# Reshaping a minibinder against SecY-interacting protein

The minibinder covered a mixed surface on its target, the SecY-interacting protein from Oceanospirillaceae: a helical stretch bearing both nonpolar and charged side chains, with strands and loops alongside. All structures and binding effects here were computed, so experiments might show something different.

Target sequence: MTQSASTAQALDRFIDRVLEHQLQQAGRLPLIAFDTQWRSDCYQSEADAGTPTQWRPVRQADISDLFERIGLALEQPIHPDIVTFYSRYWSDPLPALHQSDRLTLLQLWNPEDGERLRSNLLGHALMKTRQKQPLTLFFATTEPDDMFISLNNNDGSVWLEAPGKKPLRKIADSLTAFLDALQPDTLQDQE

Starting binder, 63 residues in three helices: METLKEEAKETVSRLTPKEIQRLVDELVEKIMEVEDVDSEEFMRLAWELYYYSSLLWERYRRR

Computed backbone of the complex, before any changes:
Amino acid sequence: MTQSASTAQALDRFIDRVLEHQLQQAGRLPLIAFDTQWRSDCYQSEADAGTPTQWRPVRQADISDLFERIGLALEQPIHPDIVTFYSRYWSDPLPALHQSDRLTLLQLWNPEDGERLRSNLLGHALMKTRQKQPLTLFFATTEPDDMFISLNNNDGSVWLEAPGKKPLRKIADSLTAFLDALQPDTLQDQE
Amino acid sequence: METLKEEAKETVSRLTPKEIQRLVDELVEKIMEVEDVDSEEFMRLAWELYYYSSLLWERYRRR
């Protein structure tokens, strides 16, 4: 499986900014209700179901064939930046700002979440193929509504997209550049 | 669009992630059946596919 050292380092830098920002703003890690049916290494402690529990992004330890399987289904390898982006950490989605515009970076919470991502990426890719558009791979949602941010699988460029349309505007030359331009936003408790 | 989105949000608040995934799978099947990829029908289905998929990305935070 091909990964990107440049994007891995950019993601590490961004995660550091997220944690620093969170501790400055809230004085503690964010809380999420402990879900015994949806476990994750992100929980900082074991708890009874429903108990507000601190969590943080944590590195993935296991090697997964998730993106190898996606690439086989799409008959092309998945860009290393996307592989790295989804394979480096377990995390809840991460709010951020890009040039003052709010967005949410998608991440994977646990290995089962990976299969849901695979299904959704394949559905998106099918739509692109039906419309004879280049393959893009989404990795963030934006505010306000109806748009998402994707990576062009061919050249790694980052674009703003709307469903069913051609990509609207190039945002960055690479995922590395995009991540290094992000500022963290505060993680909200989910109690 | 705003009314449709508001109604969809209310409906989804009562659904499990598994039920939302089933809606997504049904939308993919409907999209495959639409012949005209430039039609309003195709564009609406594409929007719905995105909307319900994005809720799965965020819904797992709200357990």

Each variant added two binder mutations to the reference, the best design up to that point. Mutations were carried forward only when their variant became the new reference.

## The target's helical face and neighboring loops

Histidine in place of Gln21, with leucine in place of Phe42, was likely a setback. On the binder's second helix, His21 kept the hydrogen bond to target Ser119 and added contact with target Glu115. On the third, Leu42 still met target Met127 but no longer reached target Gln131, suggesting that the smaller side chain covered this patch less well.

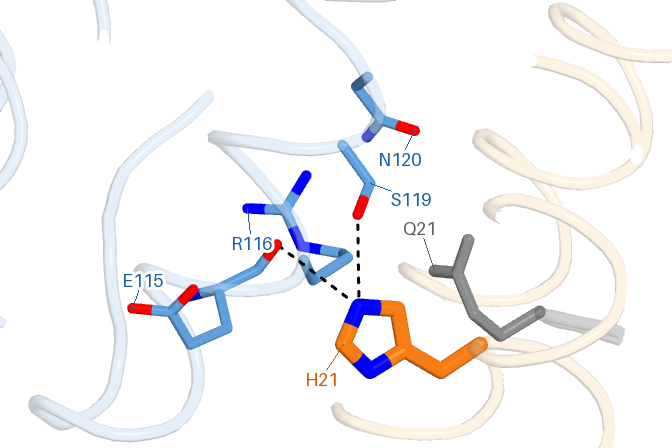
Histidine (orange) in place of Gln21 (gray), with target Glu115, Arg116, Ser119 and Asn120 in blue. Here and below, any dashes link polar atoms that lie close in one sampled model; some don't hold up in repeat predictions, and the text doesn't count them.

Carrying isoleucine in place of Val37 and tyrosine in place of Leu56, the binder was predicted to bind worse than the reference. Both larger residues kept the old partners: target Arg130 and Gln131 for loop position 37, and target Arg116 for helix position 56. Elsewhere, binder Lys5 lost its salt bridge to target Asp146 and binder Trp57 left target Phe138, so the bulk may have shifted the fit.

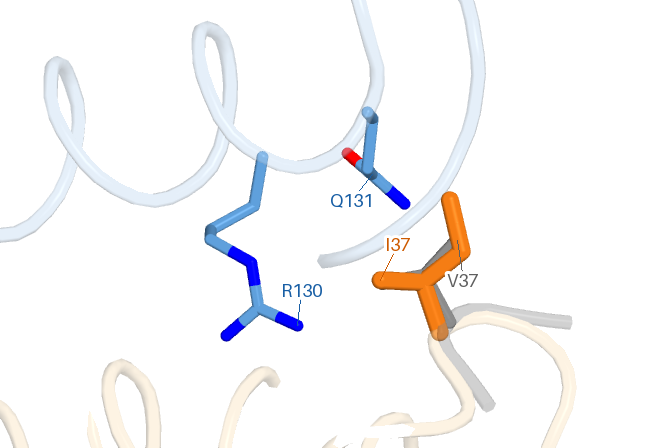
Isoleucine in place of Val37, beside target Arg130 and Gln131.

With tryptophan in place of Phe42 and tyrosine in place of Arg61, the binder's modelled hold was essentially unchanged. The broader ring of Trp42 added contact with target Arg130. In the binder's tail, Tyr61 settled against target Trp38 and Arg116, giving up arginine's salt bridge to target Asp92. A gain and a loss may have cancelled.

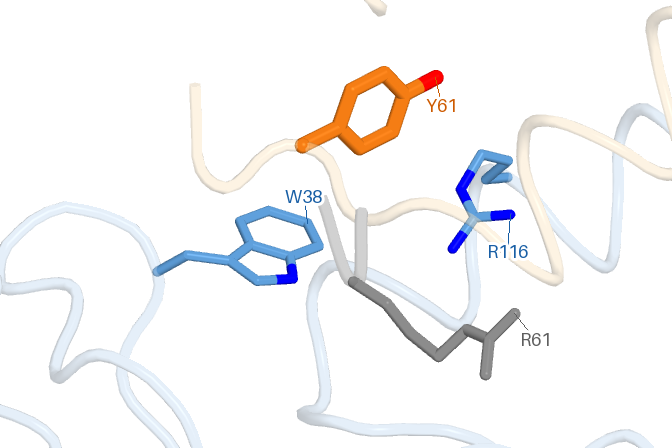
Tyrosine in place of Arg61, near target Trp38 and Arg116, with the old binder overlaid on the new pose.

As long as it had serine in place of Lys5 and histidine in place of Phe42, the binder was expected to fall far short of the reference. Its placement on the target was too uncertain to read contacts. Serine could not replace the first helix's salt bridge to target Asp146, and polar histidine may have suited target Met127 poorly.

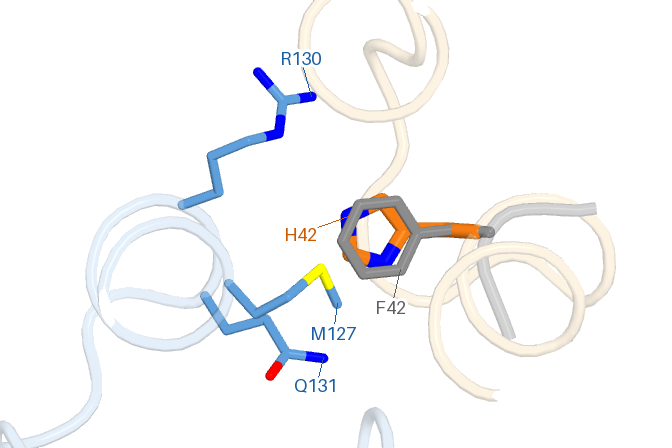
Histidine in place of Phe42, with target Met127, Arg130 and Gln131.

Asparagine in place of Glu2, with tyrosine in place of Met43, probably made no real difference to predicted binding. Position 2 had no lasting contact either way, while position 43 switched from target Gly164 to Lys165 in the same loop. Binder Lys5 lost its salt bridge and binder Leu56 left target Arg116, at no evident net cost.

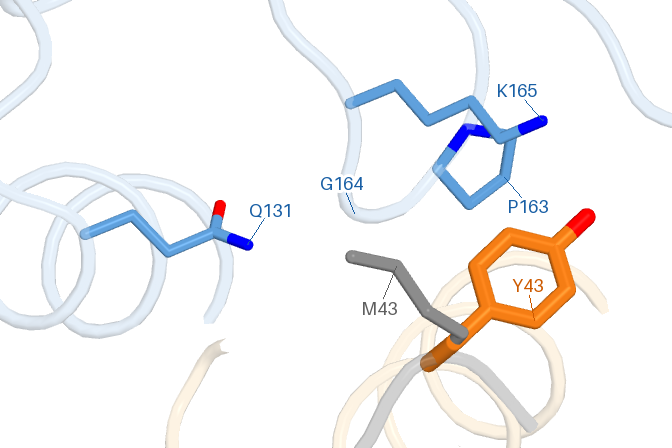
Tyrosine in place of Met43, near target Pro163, Gly164 and Lys165.

Serine in place of Phe42, with methionine in place of Tyr60, was likely a step backward. Little Ser42 only grazed target Met127, where the ring had rested, and the tail's Met60 traded target Trp38 for target Arg116. Losing either aromatic contact could have mattered.

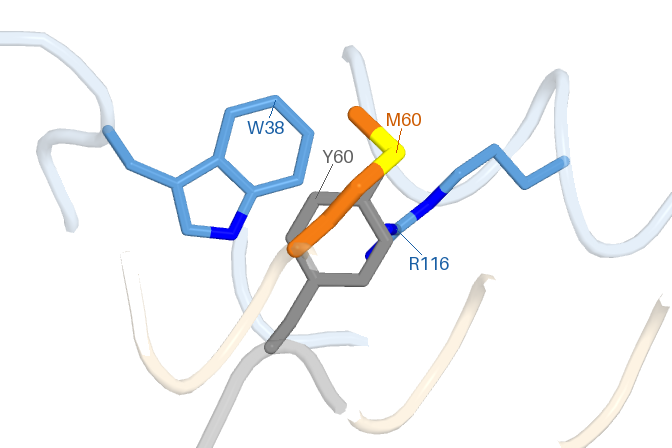
Methionine in place of Tyr60, with target Trp38 and Arg116.

Carrying tryptophan in place of Phe42 and methionine in place of Trp57, the binder was predicted to bind better and became the reference. Trp42 spread across target Met127, Arg130, Gln131 and Gly164, hydrogen bonding to the glycine's backbone. Farther along the third helix, flexible Met57 kept target Leu106 and exchanged target Phe138 and Thr141 for Arg116 and Leu117. Since Trp42 had brought no net gain alongside Tyr61, the credit could not go to it alone.

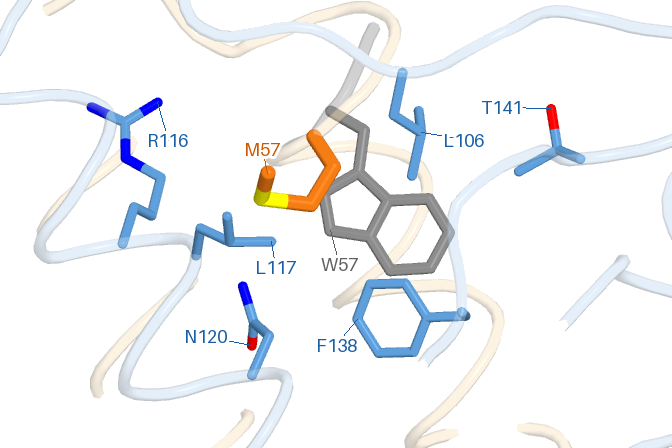
Methionine in place of Trp57, among target Leu106, Arg116, Leu117, Phe138 and Thr141.

## Around target Arg130 and the binder's far end

With isoleucine in place of Val34 and lysine in place of Arg62, the binder's computed hold was weaker. Loop residue 34 kept its backbone hydrogen bond to target Arg130, and the previously unengaged position 62 merely brushed target Gln190. The cost may have been indirect: binder Trp42 lost its hydrogen bond, Lys5 its salt bridge, and Ala46 its contact with target Pro163.

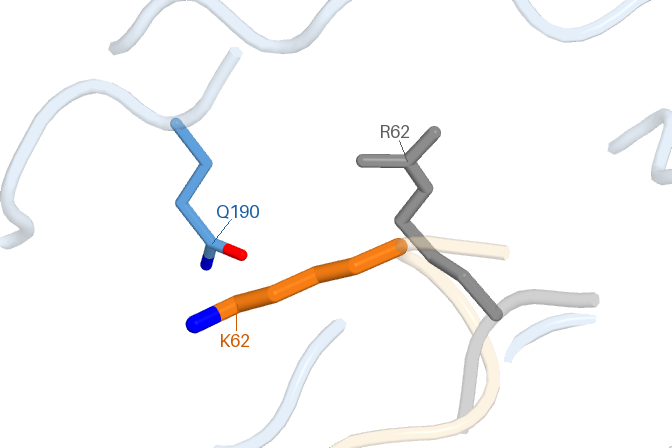
Lysine in place of Arg62, near target Gln190, with the old binder overlaid on the new pose.

Given aspartate in place of Val34 and glutamine in place of Trp42, the binder was expected to trail the reference by a wide margin. No reliable arrangement of the complex emerged. Removing the broad ring was a plausible cause, although the new charge in the loop could also have contributed.

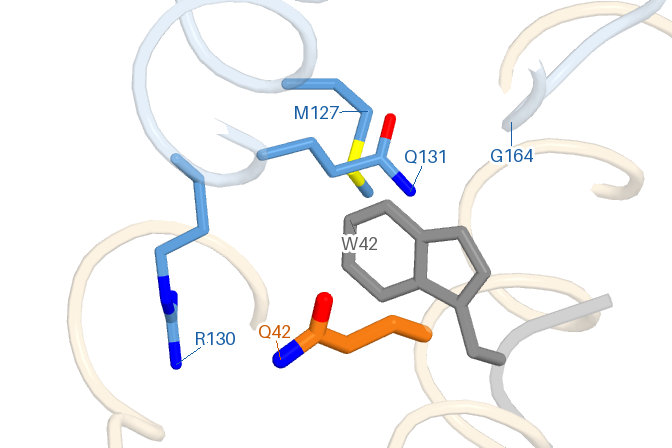
Glutamine in place of Trp42, with target Met127, Arg130, Gln131 and Gly164.

Isoleucine in place of Met57, with threonine in place of Glu58, probably impaired binding, according to the prediction. Branched Ile57 kept target Leu106 but moved from target Arg116 and Leu117 to Asn120 and Phe138. The shorter Thr58 lost glutamate's hydrogen bond to target Thr141, and removing a like charge near target Glu143 apparently did not compensate.

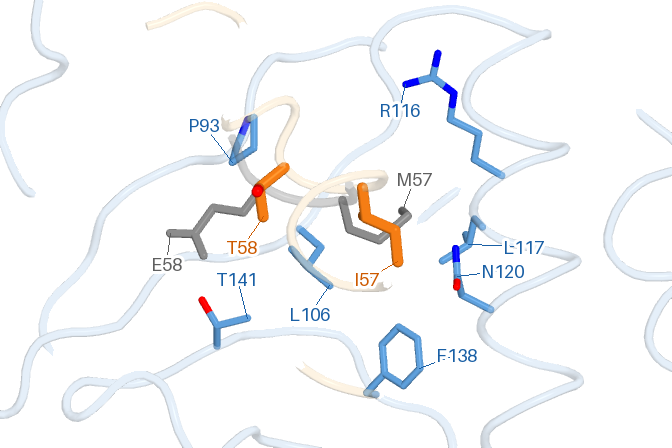
Isoleucine in place of Met57 and threonine in place of Glu58, among target Leu106, Arg116, Phe138 and Thr141.

Glutamine in place of Pro17, with glutamate in place of Val37, was likely a loss. Gln17 hydrogen bonded to target Arg116, which proline had hardly reached, and Glu37 turned packing against target Arg130 into a salt bridge. Binder Met43 left target Gly164, but otherwise the contacts did not explain the decline. Exposed polar pairs often fail to repay the cost of shedding water.

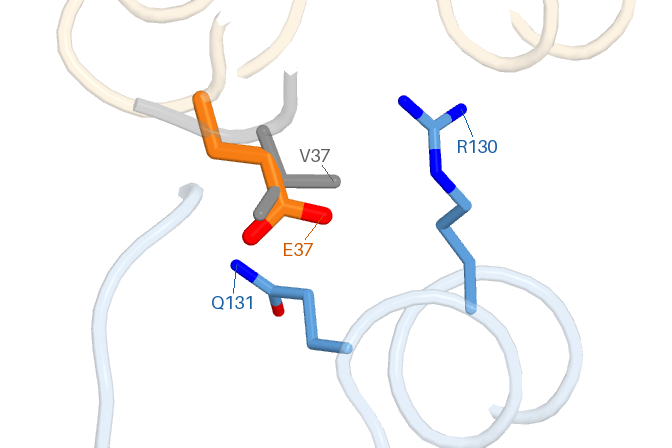
Glutamate in place of Val37, beside target Arg130 and Gln131.

Carrying arginine in place of Lys5 and leucine in place of Met32, the binder was predicted to bind much like the reference. Both mutations conserved the chemistry. Arg5 still paired with target Asp146, while Leu32 still lay against target Leu126 and kept the backbone hydrogen bond to target Arg130.

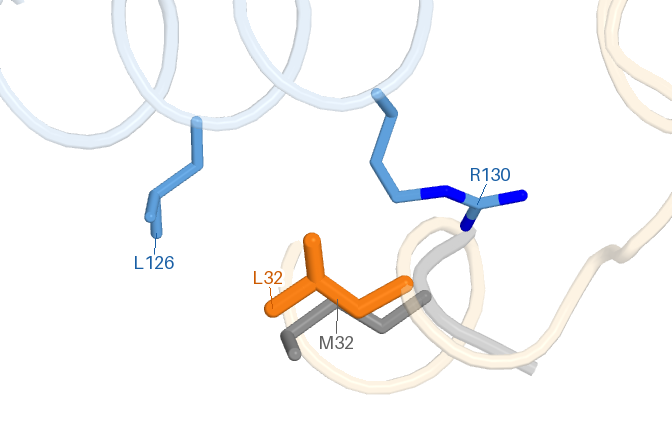
Leucine in place of Met32, beside target Leu126 and Arg130.

## The binder's third helix and tail

With phenylalanine in place of Leu49 and lysine in place of Tyr60, the binder's modelled hold was far stronger, and this variant became the reference. Where leucine had met only target Met127, the flat ring also covered target Asn120, Gly123 and His124, plausibly using the room that glycine leaves. Binder Tyr50 gave up a hydrogen bond to the backbone of target Met147 for one to target His124, and packed against that histidine and target Met127. Lys60 made no lasting contact, which pointed toward Phe49 without isolating it.

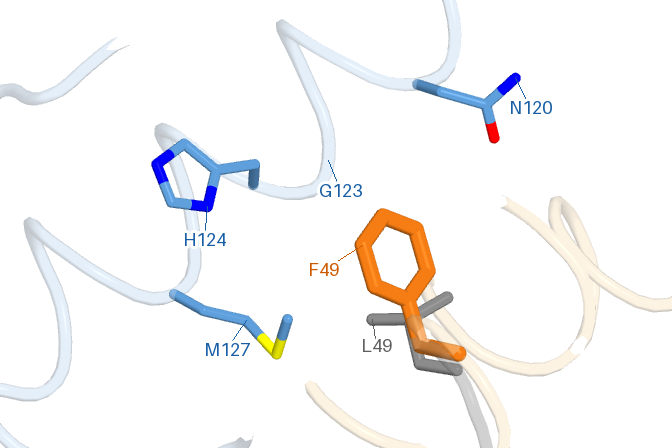
Phenylalanine in place of Leu49, with target Asn120, Gly123, His124 and Met127.

Glutamine in place of Met32, with valine in place of Ser53, probably left computed binding about where it was. Gln32 still rested on target Leu126. Val53 could not keep serine's hydrogen bond to target Asn120, but stayed against it and reached target Phe138, perhaps an even trade.

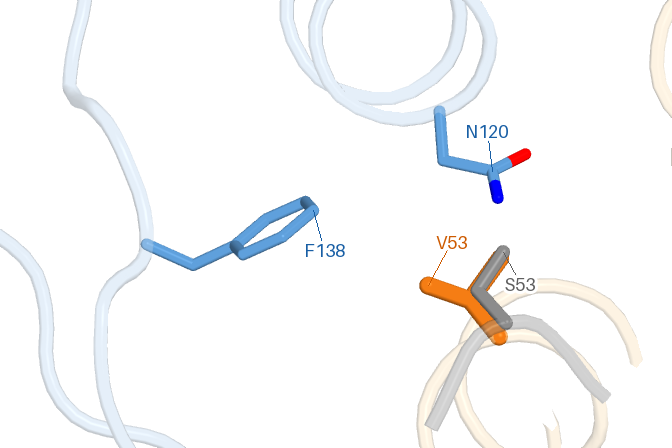
Valine in place of Ser53, beside target Asn120 and Phe138.

Leucine in place of Phe49, with tyrosine in place of Arg59, was likely a large setback. Leu49 reached only target Met127, and binder Tyr50 reverted to its earlier hydrogen bond, supporting the idea that the two rings worked together. However, Tyr59 also abandoned arginine's salt bridge to target Asp92 and its packing against target Pro93 and Trp109, so both mutations could have hurt.

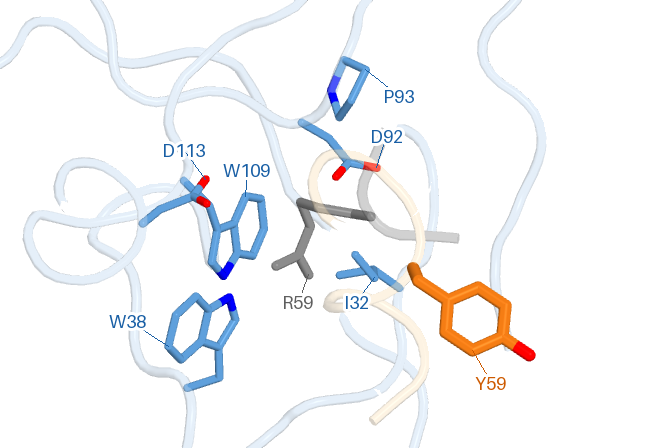
Tyrosine in place of Arg59, with target Trp38, Asp92, Pro93 and Trp109.

As long as it had leucine in place of Tyr50 and threonine in place of Ser53, the binder was predicted to bind worse than the reference. Leu50 kept target Phe148 and Pro163 but turned from target His124 and Met127 toward Asp146 and Met147. Thr53 touched target Asn120 without hydrogen bonding. Because the Val53 variant had tolerated losing that bond, the missing tyrosine seemed the likelier cause.

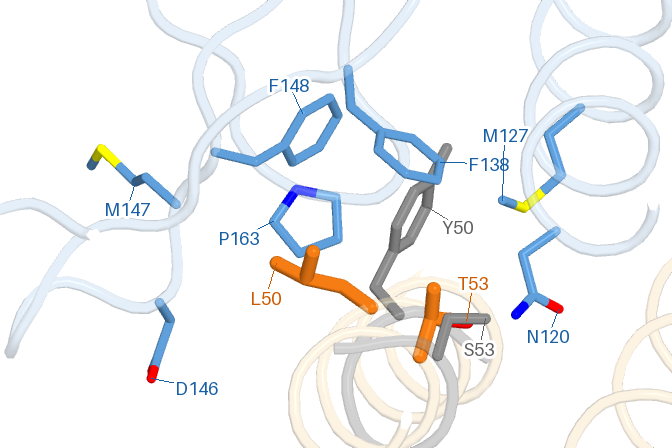
Leucine in place of Tyr50 and threonine in place of Ser53, among target Asn120, Met127, Phe148 and Pro163.

## The whole interface

The best design carried Trp42, Phe49, Met57 and Lys60. It was predicted to bind far better than the start, with a confidently modelled interface.

Final binder: METLKEEAKETVSRLTPKEIQRLVDELVEKIMEVEDVDSEEWMRLAWEFYYYSSLLMERKRRR

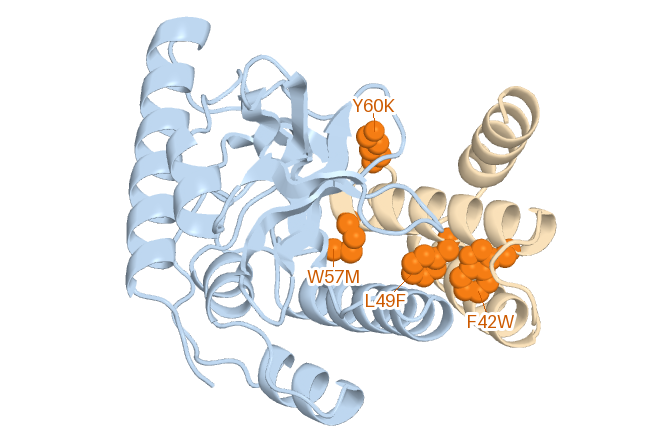
The final complex, with the target pale blue, the binder pale orange and side chains changed from the start as orange spheres.

The predictions favored large aromatic side chains along the binder's third helix: tryptophan at 42 over target Met127, Arg130 and Gln131, phenylalanine at 49 over target Gly123, and tyrosine at 50 hydrogen bonded to target His124. Binder Trp47, never varied, lay against target Asp146 and Pro163. Farther along, they favored flexible methionine at 57 near target Leu106, glutamate at 58 for target Thr141, and arginine at 59 for target Asp92.

Binder positions 32 and 53 tolerated some change. Although the paired mutations left individual effects uncertain, the predictions argued against smaller or polar residues at 42, leucine at 49 or 50, and added bulk or negative charge at loop positions 34 and 37.